The target is an ACT domain-containing protein from a freshwater metagenome.

Target sequence: MRSIGEAKTSYYLNLKVSDESGVLAAISNEFAKHDVSIQAVRQDGEGDAASLIIRTHEAPESRLRATVEALESMTAVREVLGVMRVEGAGA
Starting binder sequence: SRLLNFPITRKKMEKLFERMGVEYEVRPVEDMPGGLYADDGYYFKFKVDNKTYYQQFPSDDKPSKDETILIVAVLADAFGLSEDEIIDKLEEIQ

Folding the sequences together gives this model.
């Protein structure tokens, strides 16, 4: 029996990442593995570490949670600094 | 990226929402739907363009630099403004 009505949401994530080439590609691949689409990415900060602000498209809550857990285990992701939830059309 | 010289407090957020004509609620994080939230604090629930935002704040009302970066980014996206414009609006509020 399948779960019906699993909520779909989008999130903003703030990730502290190593300032090296290929990190964004690795993060994008992690989202792809969980079938979560990225709507926008912005890099902020200077030095040997940067903040990546990522907004996702809507996805099932469980898939978003799995993605964040996987990001937390990536060597290139030094810290998940924050998470903000968004619900609604066009997310 | 522009540095803030002041904390984004609950009061500043409330005045911002009032100026922007946005209805909002303030709830403890324990009331947050889903499972991705901080262990302590509160959130604003507010609606813009048929989207509902759940923007978390620490209970001591002193967001860190990293928390502030995300707060400003979310506000900019929600209102369709640049981050500089959001910071300008927050600076105008006492």
């Amino acid at each position: 029996m399948r779960s019906i009505g699993e909520a779909k949401t989008s999130y903003y994530l703030n990730l502290k990442v190593s300032d090296e080439s290929g990190v964004l590609a690795a993060i994008s691949n992690e989202f792809a593995k969980h079938d979560v689409s990225i709507q926008a990415v912005r890099q902020d900060g200077e030095g040997d570490a940067a903040s990546l602000i990522i907004r996702t498209h809507e996805a099932p809550e469980s898939r978003l949670r799995a993605t964040v857990e996987a990001l937390e285990s990536m060597t290139a992701v030094r810290e998940v600094l924050g998470v903000m939830r968004v619900e609604g059309a066009g997310a | 990226s522009r540095l803030l010289n002041f904390p984004i407090t609950r009061k500043k957020m409330e005045k911002l929402f009032e100026r922007m004509g946005v209805e909002y609620e303030v709830r403890p994080v324990e009331d947050m739907p889903g499972g991705l939230y901080a262990d302590d604090g509160y959130y604003f629930k507010f609606k813009v363009d048929n989207k509902t935002y759940y923007q978390q704040f620490p209970s001591d009302d002193k967001p860190s630099k990293d928390e502030t970066i995300l707060i400003v980014a979310v506000l900019a996206d929600a209102f369709g403004l640049s981050e500089d414009e959001i910071i300008d609006k927050l600076e105008e509020i006492q």

Every structure, contact and binding outcome described here was computed, not measured in a laboratory.

The first candidate carries a single replacement, L70D. The modelled interface deteriorates badly. In the starting design, which serves as the first baseline, L70 sits on the binder's second helix, against the target's N14, I53, G82, V83 and M84. With D70 the model no longer settles on a trustworthy arrangement, so no new contacts can be read from it. A likely reason is that a charged side chain is costly to bury among mostly nonpolar neighbors. The starting design remains the baseline.

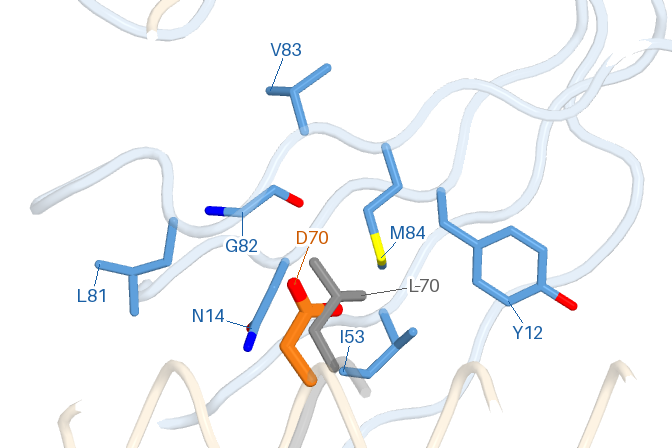
Close-up of L70D, with the old side chain in gray, the new one in orange and the target's Y12, N14, I53, L81, G82, V83 and M84 in blue. Only one of the repeated predictions is pictured each time, with dashes for its possible hydrogen bonds; some don't hold up in repeat predictions, and the text doesn't count them.

The second candidate returns to L70 and combines Q56M with D77W. It is predicted to weaken binding. In the baseline, Q56 on the third strand uses its side chain to hydrogen-bond the backbone of the target's V83, and M56 keeps no lasting contact. On the second helix, D77 hydrogen-bonds the target's Y12 and forms a salt bridge with its R55, while W77 only lies against R55. Both replacements give up polar partners, which probably matters, but the pair doesn't show which loss costs more. The baseline is unchanged.

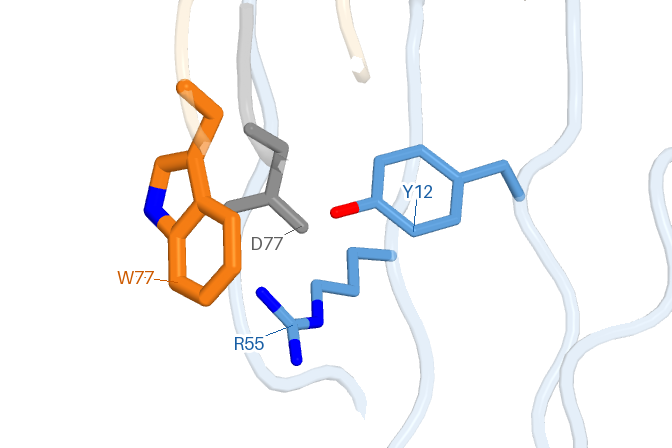
Close-up of D77W, with the target's Y12 and R55.

Next come Y37F, in a loop, and I71F, on the second helix, again made on the starting design. This time the modelled interface improves. Y37 has no lasting contact with the target, whereas F37 rests against the target's Y11 and V83. Residue 71 merely grazes M84 before and after. Losing the tyrosine's polar hydroxyl may suit this nonpolar spot, although the two replacements were not separated. The gain comes despite some losses nearby, including S1's hydrogen bond to the target's D44. This candidate, with F37 and F71, becomes the baseline.

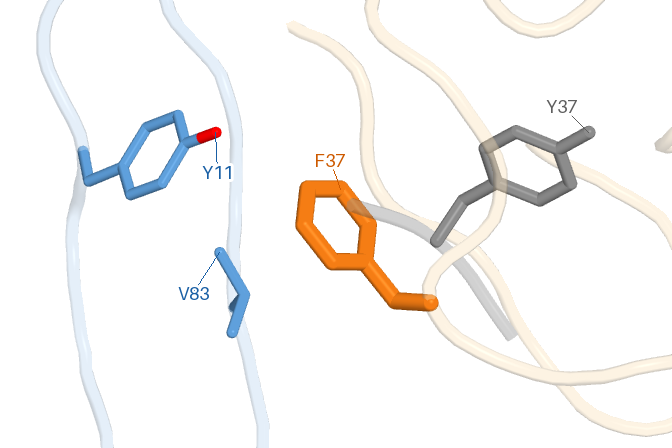
Close-up of Y37F, with the target's Y11 and V83.

Q55F and I69N are then tried together, and predicted binding stays about level. Q55, on the third strand, already lies against the target's M84, and F55 does the same. On the second helix, I69 lightly touches N14, R42, D44 and I53, and N69 still grazes the last three. Neither replacement creates a new kind of contact, which may be why little changes, though opposing effects could also cancel. Both are dropped.

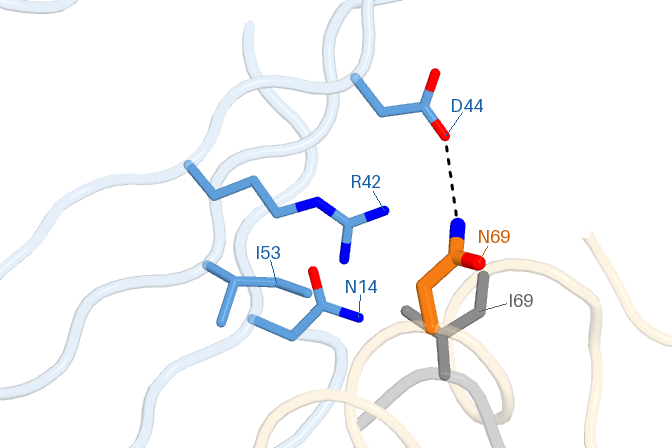
Close-up of I69N, with the target's N14, R42, D44 and I53.

Another candidate pairs K47E on the second strand with K51E on the third. The modelled interface holds steady. Residue 47 has no lasting contact with the target as either lysine or glutamate. Residue 51 rests against the target's V86 in both forms. Reversing two charges thus leaves the direct contacts at these positions as they were, which fits the flat outcome. The baseline keeps both lysines.

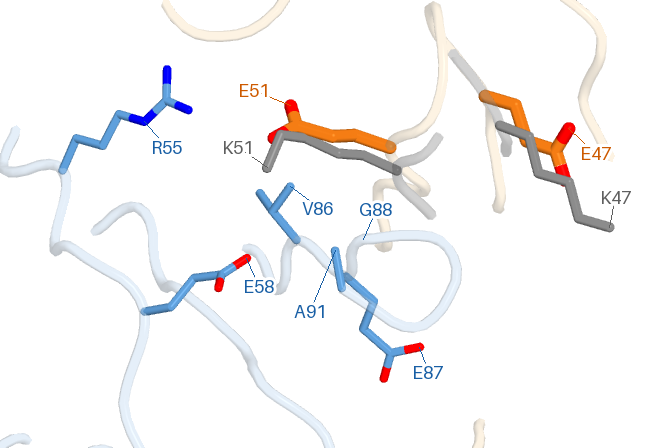
Close-up of K51E and K47E, with the target's R55, E58, V86, E87, G88 and A91.

I69R and A73V, both on the second helix, are introduced together. They are predicted to strengthen binding. I69 touches its surroundings only lightly, but R69 lies against the target's D44 and forms a salt bridge with it, even with the like-charged R42 close by. A73 grazes R42 and I53, while the larger V73 presses against I53. The new pairing of opposite charges is a plausible source of the gain, but V73 may contribute too, and nothing here separates them. Both replacements join the baseline.

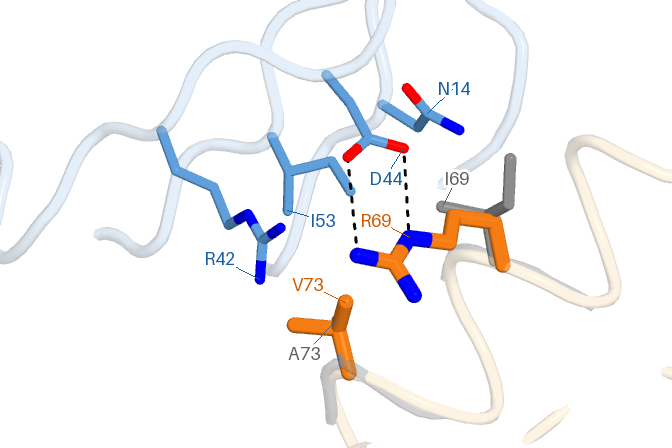
Close-up of I69R and A73V, with the target's N14, R42, D44 and I53.

The next candidate changes two neighboring loop positions, with G34A and L36H. The modelled interface is essentially unchanged. G34 makes slight contact with the target's E61, R65 and R85, and A34 rests more firmly on E61 and R85. L36 in this baseline does no more than graze R65, and H36 does likewise. With so little contact at residue 36 to lose, a neutral result is unsurprising. Neither replacement is kept.

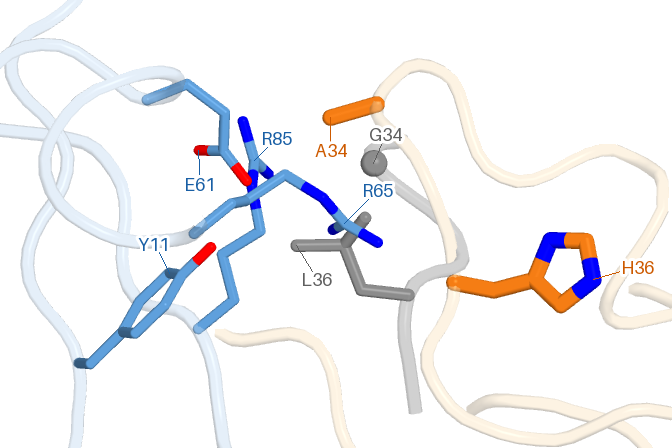
Close-up of G34A and L36H, with the target's Y11, E61, R65 and R85.

K51M and Q55L, both on the third strand, make up another candidate. Predicted binding again stays about the same. K51 lies against the target's V86, and M51 reaches G88 as well. Residue 55 stays against M84 whether it is glutamine or leucine. The added nonpolar surface at these two positions brings no visible benefit, and the contacts don't say why. The baseline stands.

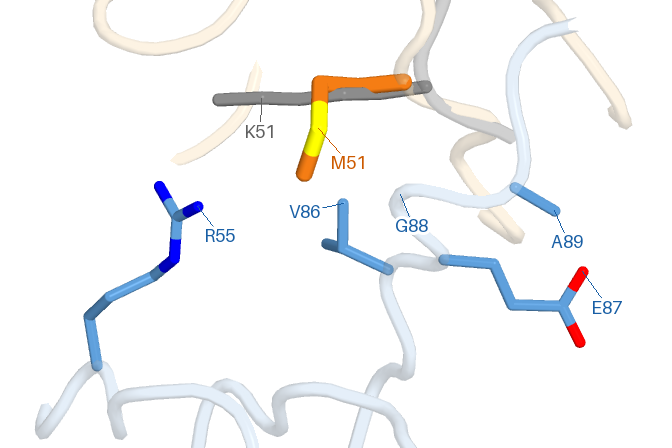
Close-up of K51M, with the target's R55, V86, E87, G88 and A89.

L70M is tried alone, at the position where aspartate was tested earlier. The modelled interface improves. L70 sits against the target's N14, G82, V83 and M84. M70 keeps N14 and M84, gives up G82 and V83, and gains Y12 and I53. Methionine is nonpolar like leucine but longer and more flexible, which may let it fit this patch better. Elsewhere in the model, the binder's D66 gains a salt bridge with the target's K16, and L36 now rests on E61. M70 enters the baseline.

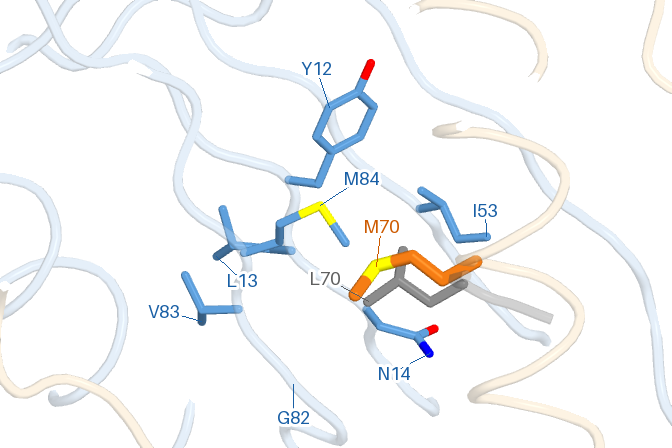
Close-up of L70M, with the target's Y12, L13, N14, I53, G82, V83 and M84.

E18D, on the first helix, and L36E, in the loop, come next. Together they are predicted to weaken binding. Residue 18 has no lasting contact with the target in either form. L36, by contrast, now lies against the target's Y11, E61, L64 and R65, and E36 keeps only a light touch on R65. An acidic side chain probably suits this spot poorly, since it gives up nonpolar contact and would sit near the acidic E61. The pair alone can't prove that L36E is responsible. The baseline doesn't move.

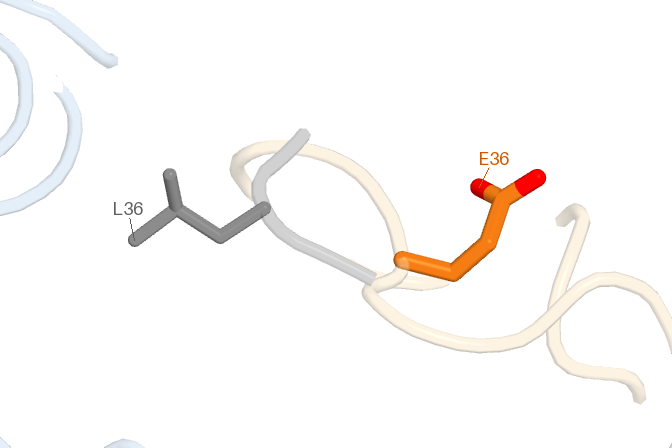
Close-up of L36E, with the old binder laid onto the new pose; no target residue lies close enough to be drawn.

The following candidate joins D39K, in a loop, to D66S, on the second helix. The modelled interface deteriorates. Residue 39 has no lasting contact before or after. D66 has a backbone hydrogen bond to the target's N14, a salt bridge with K16 and contact with L81, though the acidic E46 is also near. S66 keeps the backbone bond and adds another hydrogen bond to N14, but loses K16 and L81. Losing the charge pair with K16 is the likelier cost, pending a test of D39K by itself. Both aspartates stay in the baseline.

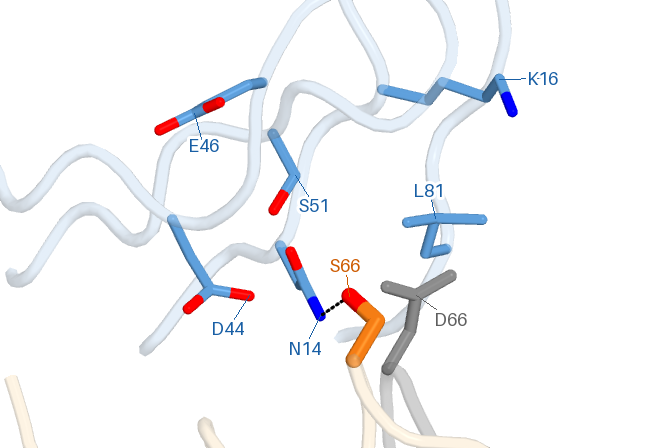
Close-up of D66S, with the target's N14, K16, D44, E46, S51 and L81.

G34S is now made alone, in the loop. It leaves the modelled interface about where it was. G34 lightly touches the target's E61 and R85, and S34 forms a hydrogen bond with E61. Meanwhile the binder's P33 loses its contact with R85. A gain beside a loss may explain the even result. Glycine stays at this position.

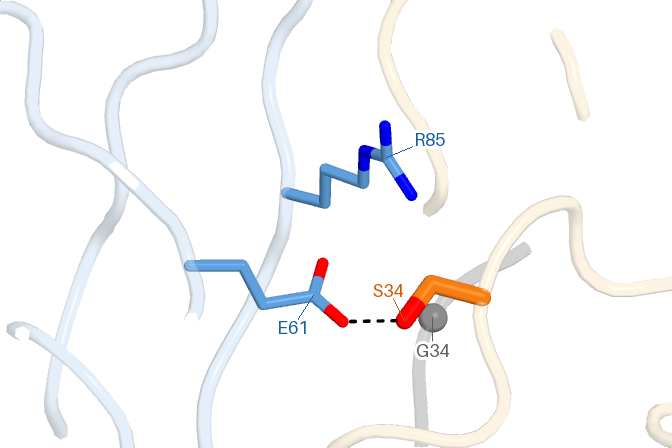
Close-up of G34S, with the target's E61 and R85.

G34S returns in the company of N5R, another loop replacement. Predicted binding is once more about the same. Residue 5 has no lasting contact as asparagine or arginine. S34 again hydrogen-bonds the target's E61, this time also lying against R85, while P33 again loses R85. The binder's R69 picks up a hydrogen bond to S51, yet the outcome doesn't shift, and the contacts don't explain why. The baseline is kept.

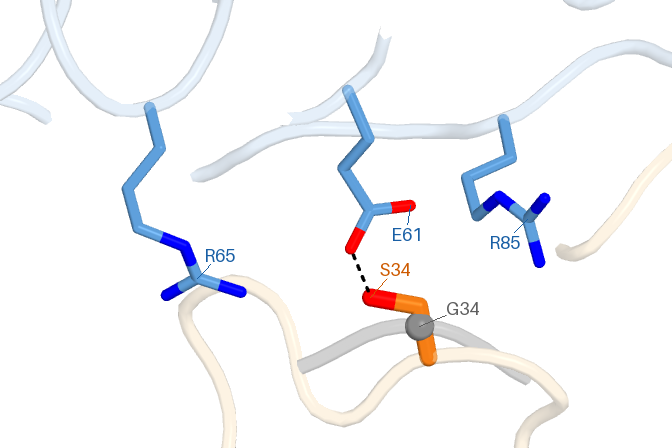
Close-up of G34S, in the candidate that also carries N5R, with the target's E61, R65 and R85.

D39K is then tested without a partner. The modelled interface neither gains nor loses noticeably. Residue 39 has no lasting contact with the target in either form, so even a reversed charge has little to act on directly. This result also informs the earlier pair: since D39K alone is roughly neutral, the deterioration seen with D66S probably comes mainly from the serine. D39 remains in the baseline.

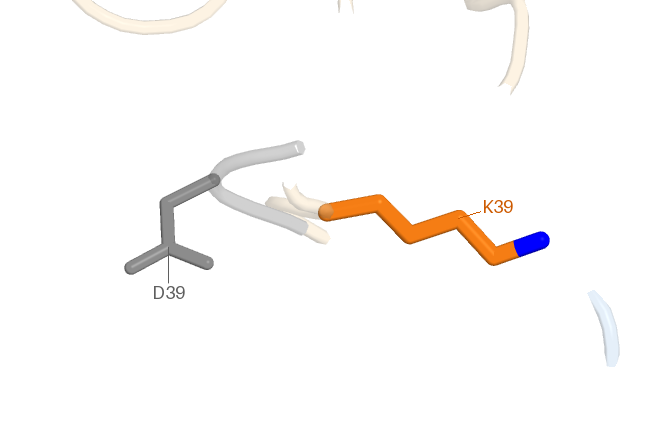
Close-up of D39K; no target residue lies close enough to be drawn.

K51F, on the third strand, is combined with E83Q, on the third helix. The candidate is predicted to weaken binding. K51 touches the target's V86 with the like-charged R55 nearby, and F51 lies against V86 and G88. E83 forms a salt bridge with R42, whereas the uncharged Q83 only brushes it. The lost charge pair is a reasonable suspect, but F51 can't be cleared, and contacts made by L36 and D66 also disappear. The baseline retains K51 and E83.

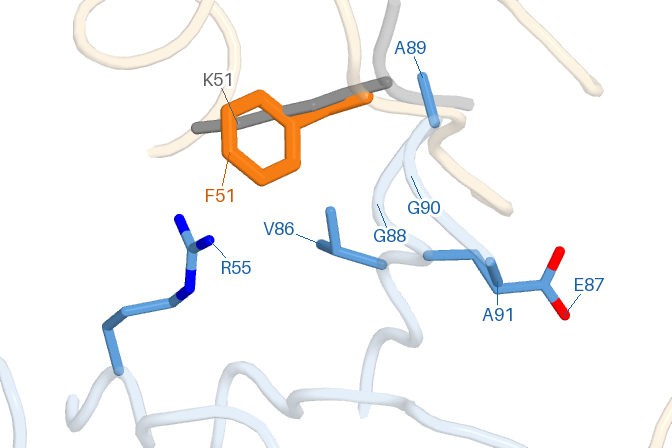
Close-up of K51F, with the target's R55, V86, E87, G88, A89, G90 and A91.

Two adjacent loop positions change next, through L36E and F37Y. The modelled interface deteriorates. E36 loses the contacts that L36 makes with the target's Y11, E61 and L64, keeping a faint one with R65. F37 rests against V83, and Y37 holds no lasting contact. Both replacements add polarity where the baseline offers nonpolar surface, a plausible shared cause, but their separate shares are unknown. L36 and F37 stay.

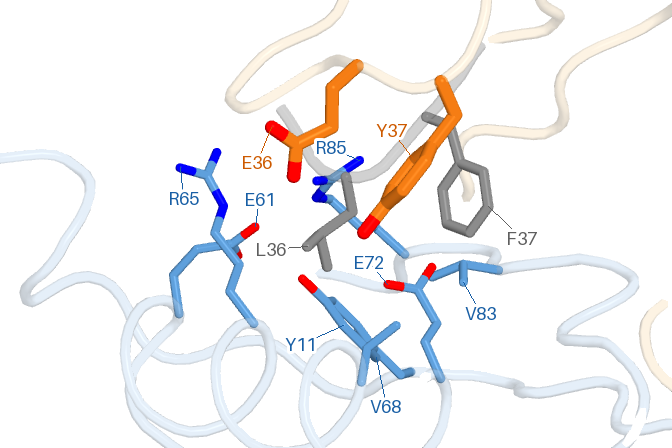
Close-up of F37Y and L36E, with the target's Y11, E61, R65, V68, E72, V83 and R85.

F37Y appears again, now alongside Q55N on the third strand. Binding is predicted to weaken. Here Y37 does stay against the target's V83, and N55 stays against M84, so the listed contacts don't account for the drop. Added polarity beside V83 is one possibility, and the smaller, polar N55 might matter too. The pair leaves the question open, and the baseline is unaltered.

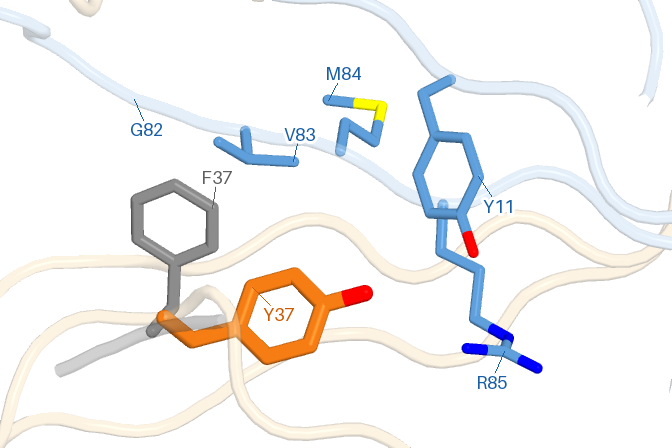
Close-up of F37Y, with the target's Y11, G82, V83, M84 and R85.

The next candidate places methionine at two positions, with L36M in the loop and R69M on the second helix. The modelled interface deteriorates. R69 forms salt bridges with the target's D44 and E46 and lies against S51 and I53. M69 only grazes R42, D44 and I53. M36 likewise keeps just a slight contact with R65. Methionine carries no charge to pair with the two acidic residues, which likely hurts, although the change at residue 36 may share the blame. Neither methionine is adopted.

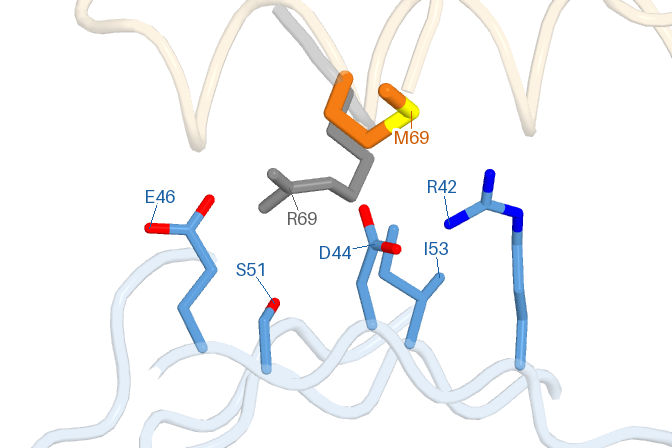
Close-up of R69M, with the target's R42, D44, E46, S51 and I53.

L36E is finally made on its own. It is predicted to weaken binding. L36 lies against the target's Y11, E61, L64 and R65, while E36 is left with a backbone hydrogen bond to R65. The binder's G34 and G35 also gain backbone hydrogen bonds, to R65 and R85, but these don't make up for what is lost. As before, the likely reason is that an acidic side chain can't replace leucine's nonpolar contact. With no partner present, this replacement is enough to do the harm. The baseline keeps L36.

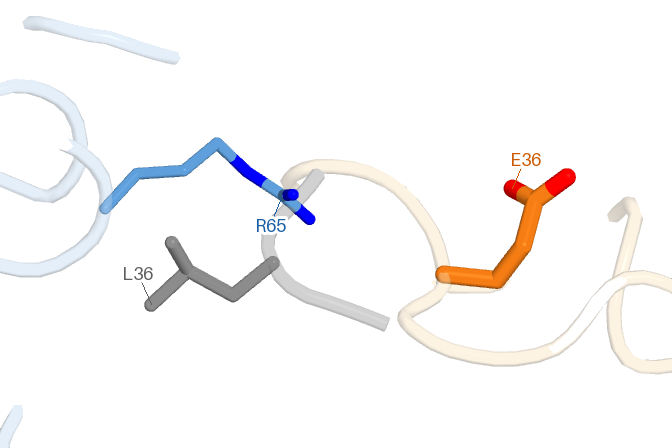
Close-up of L36E, with the old binder laid onto the new pose and the target's R65 drawn.

The best design overall is therefore the baseline reached with L70M. It differs from the start by Y37F, I71F, I69R, A73V and L70M, and its predicted binding is far stronger than the starting design's.

Final binder sequence: SRLLNFPITRKKMEKLFERMGVEYEVRPVEDMPGGLFADDGYYFKFKVDNKTYYQQFPSDDKPSKDETRMFVVVLADAFGLSEDEIIDKLEEIQ

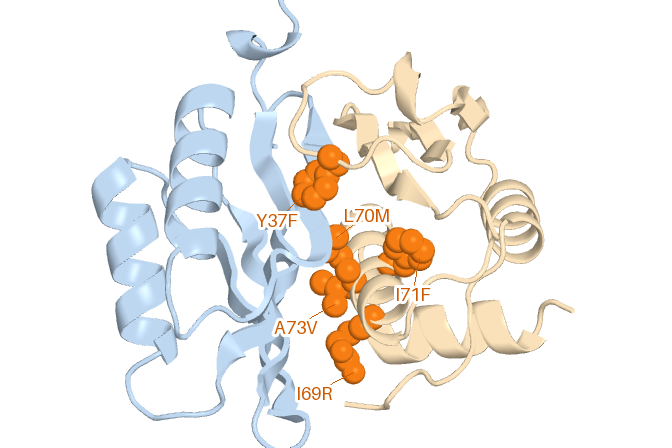
The whole final complex, with the target in pale blue, the binder in pale orange and the side chains that differ from the start as orange spheres.

What the predictions favor for this target is a nonpolar core with charged partners around it. At the center is residue 70 of the binder, which meets the target's Y12, N14, I53 and M84. It calls for a nonpolar side chain: methionine is favored over leucine, and aspartate is strongly disfavored. In the loop, residue 36 is best left as leucine once it rests on Y11, E61, L64 and R65. Glutamate there is harmful by itself, and methionine appeared only in a losing pair. Residue 37 seems to prefer phenylalanine to tyrosine near V83, but every test of it included a second change.

Around this core, charge should match charge. An arginine at residue 69 can pair with the target's D44 and E46. Its arrival came with A73V and its removal with L36M, so its own share is uncertain. An acid at residue 66 suits K16, and the neutral result for D39K alone strengthens that reading. Acids at residues 77 and 83, facing Y12 and R42 in the final model, look worth keeping, though each was tested only in a pair.

Other positions are more forgiving. Residue 34 accepts serine with little change. Residue 51 tolerates glutamate or methionine, and residue 55 tolerates phenylalanine or leucine, at least in the pairs tried. The third strand also makes backbone hydrogen bonds from T52 and Y54 to the target's E87 and R85; neither residue was varied, so keeping them is the cautious choice. Above all, the predictions advise against placing an acid in the nonpolar contacts at residues 36 and 70, or removing a charge that already has an opposite partner.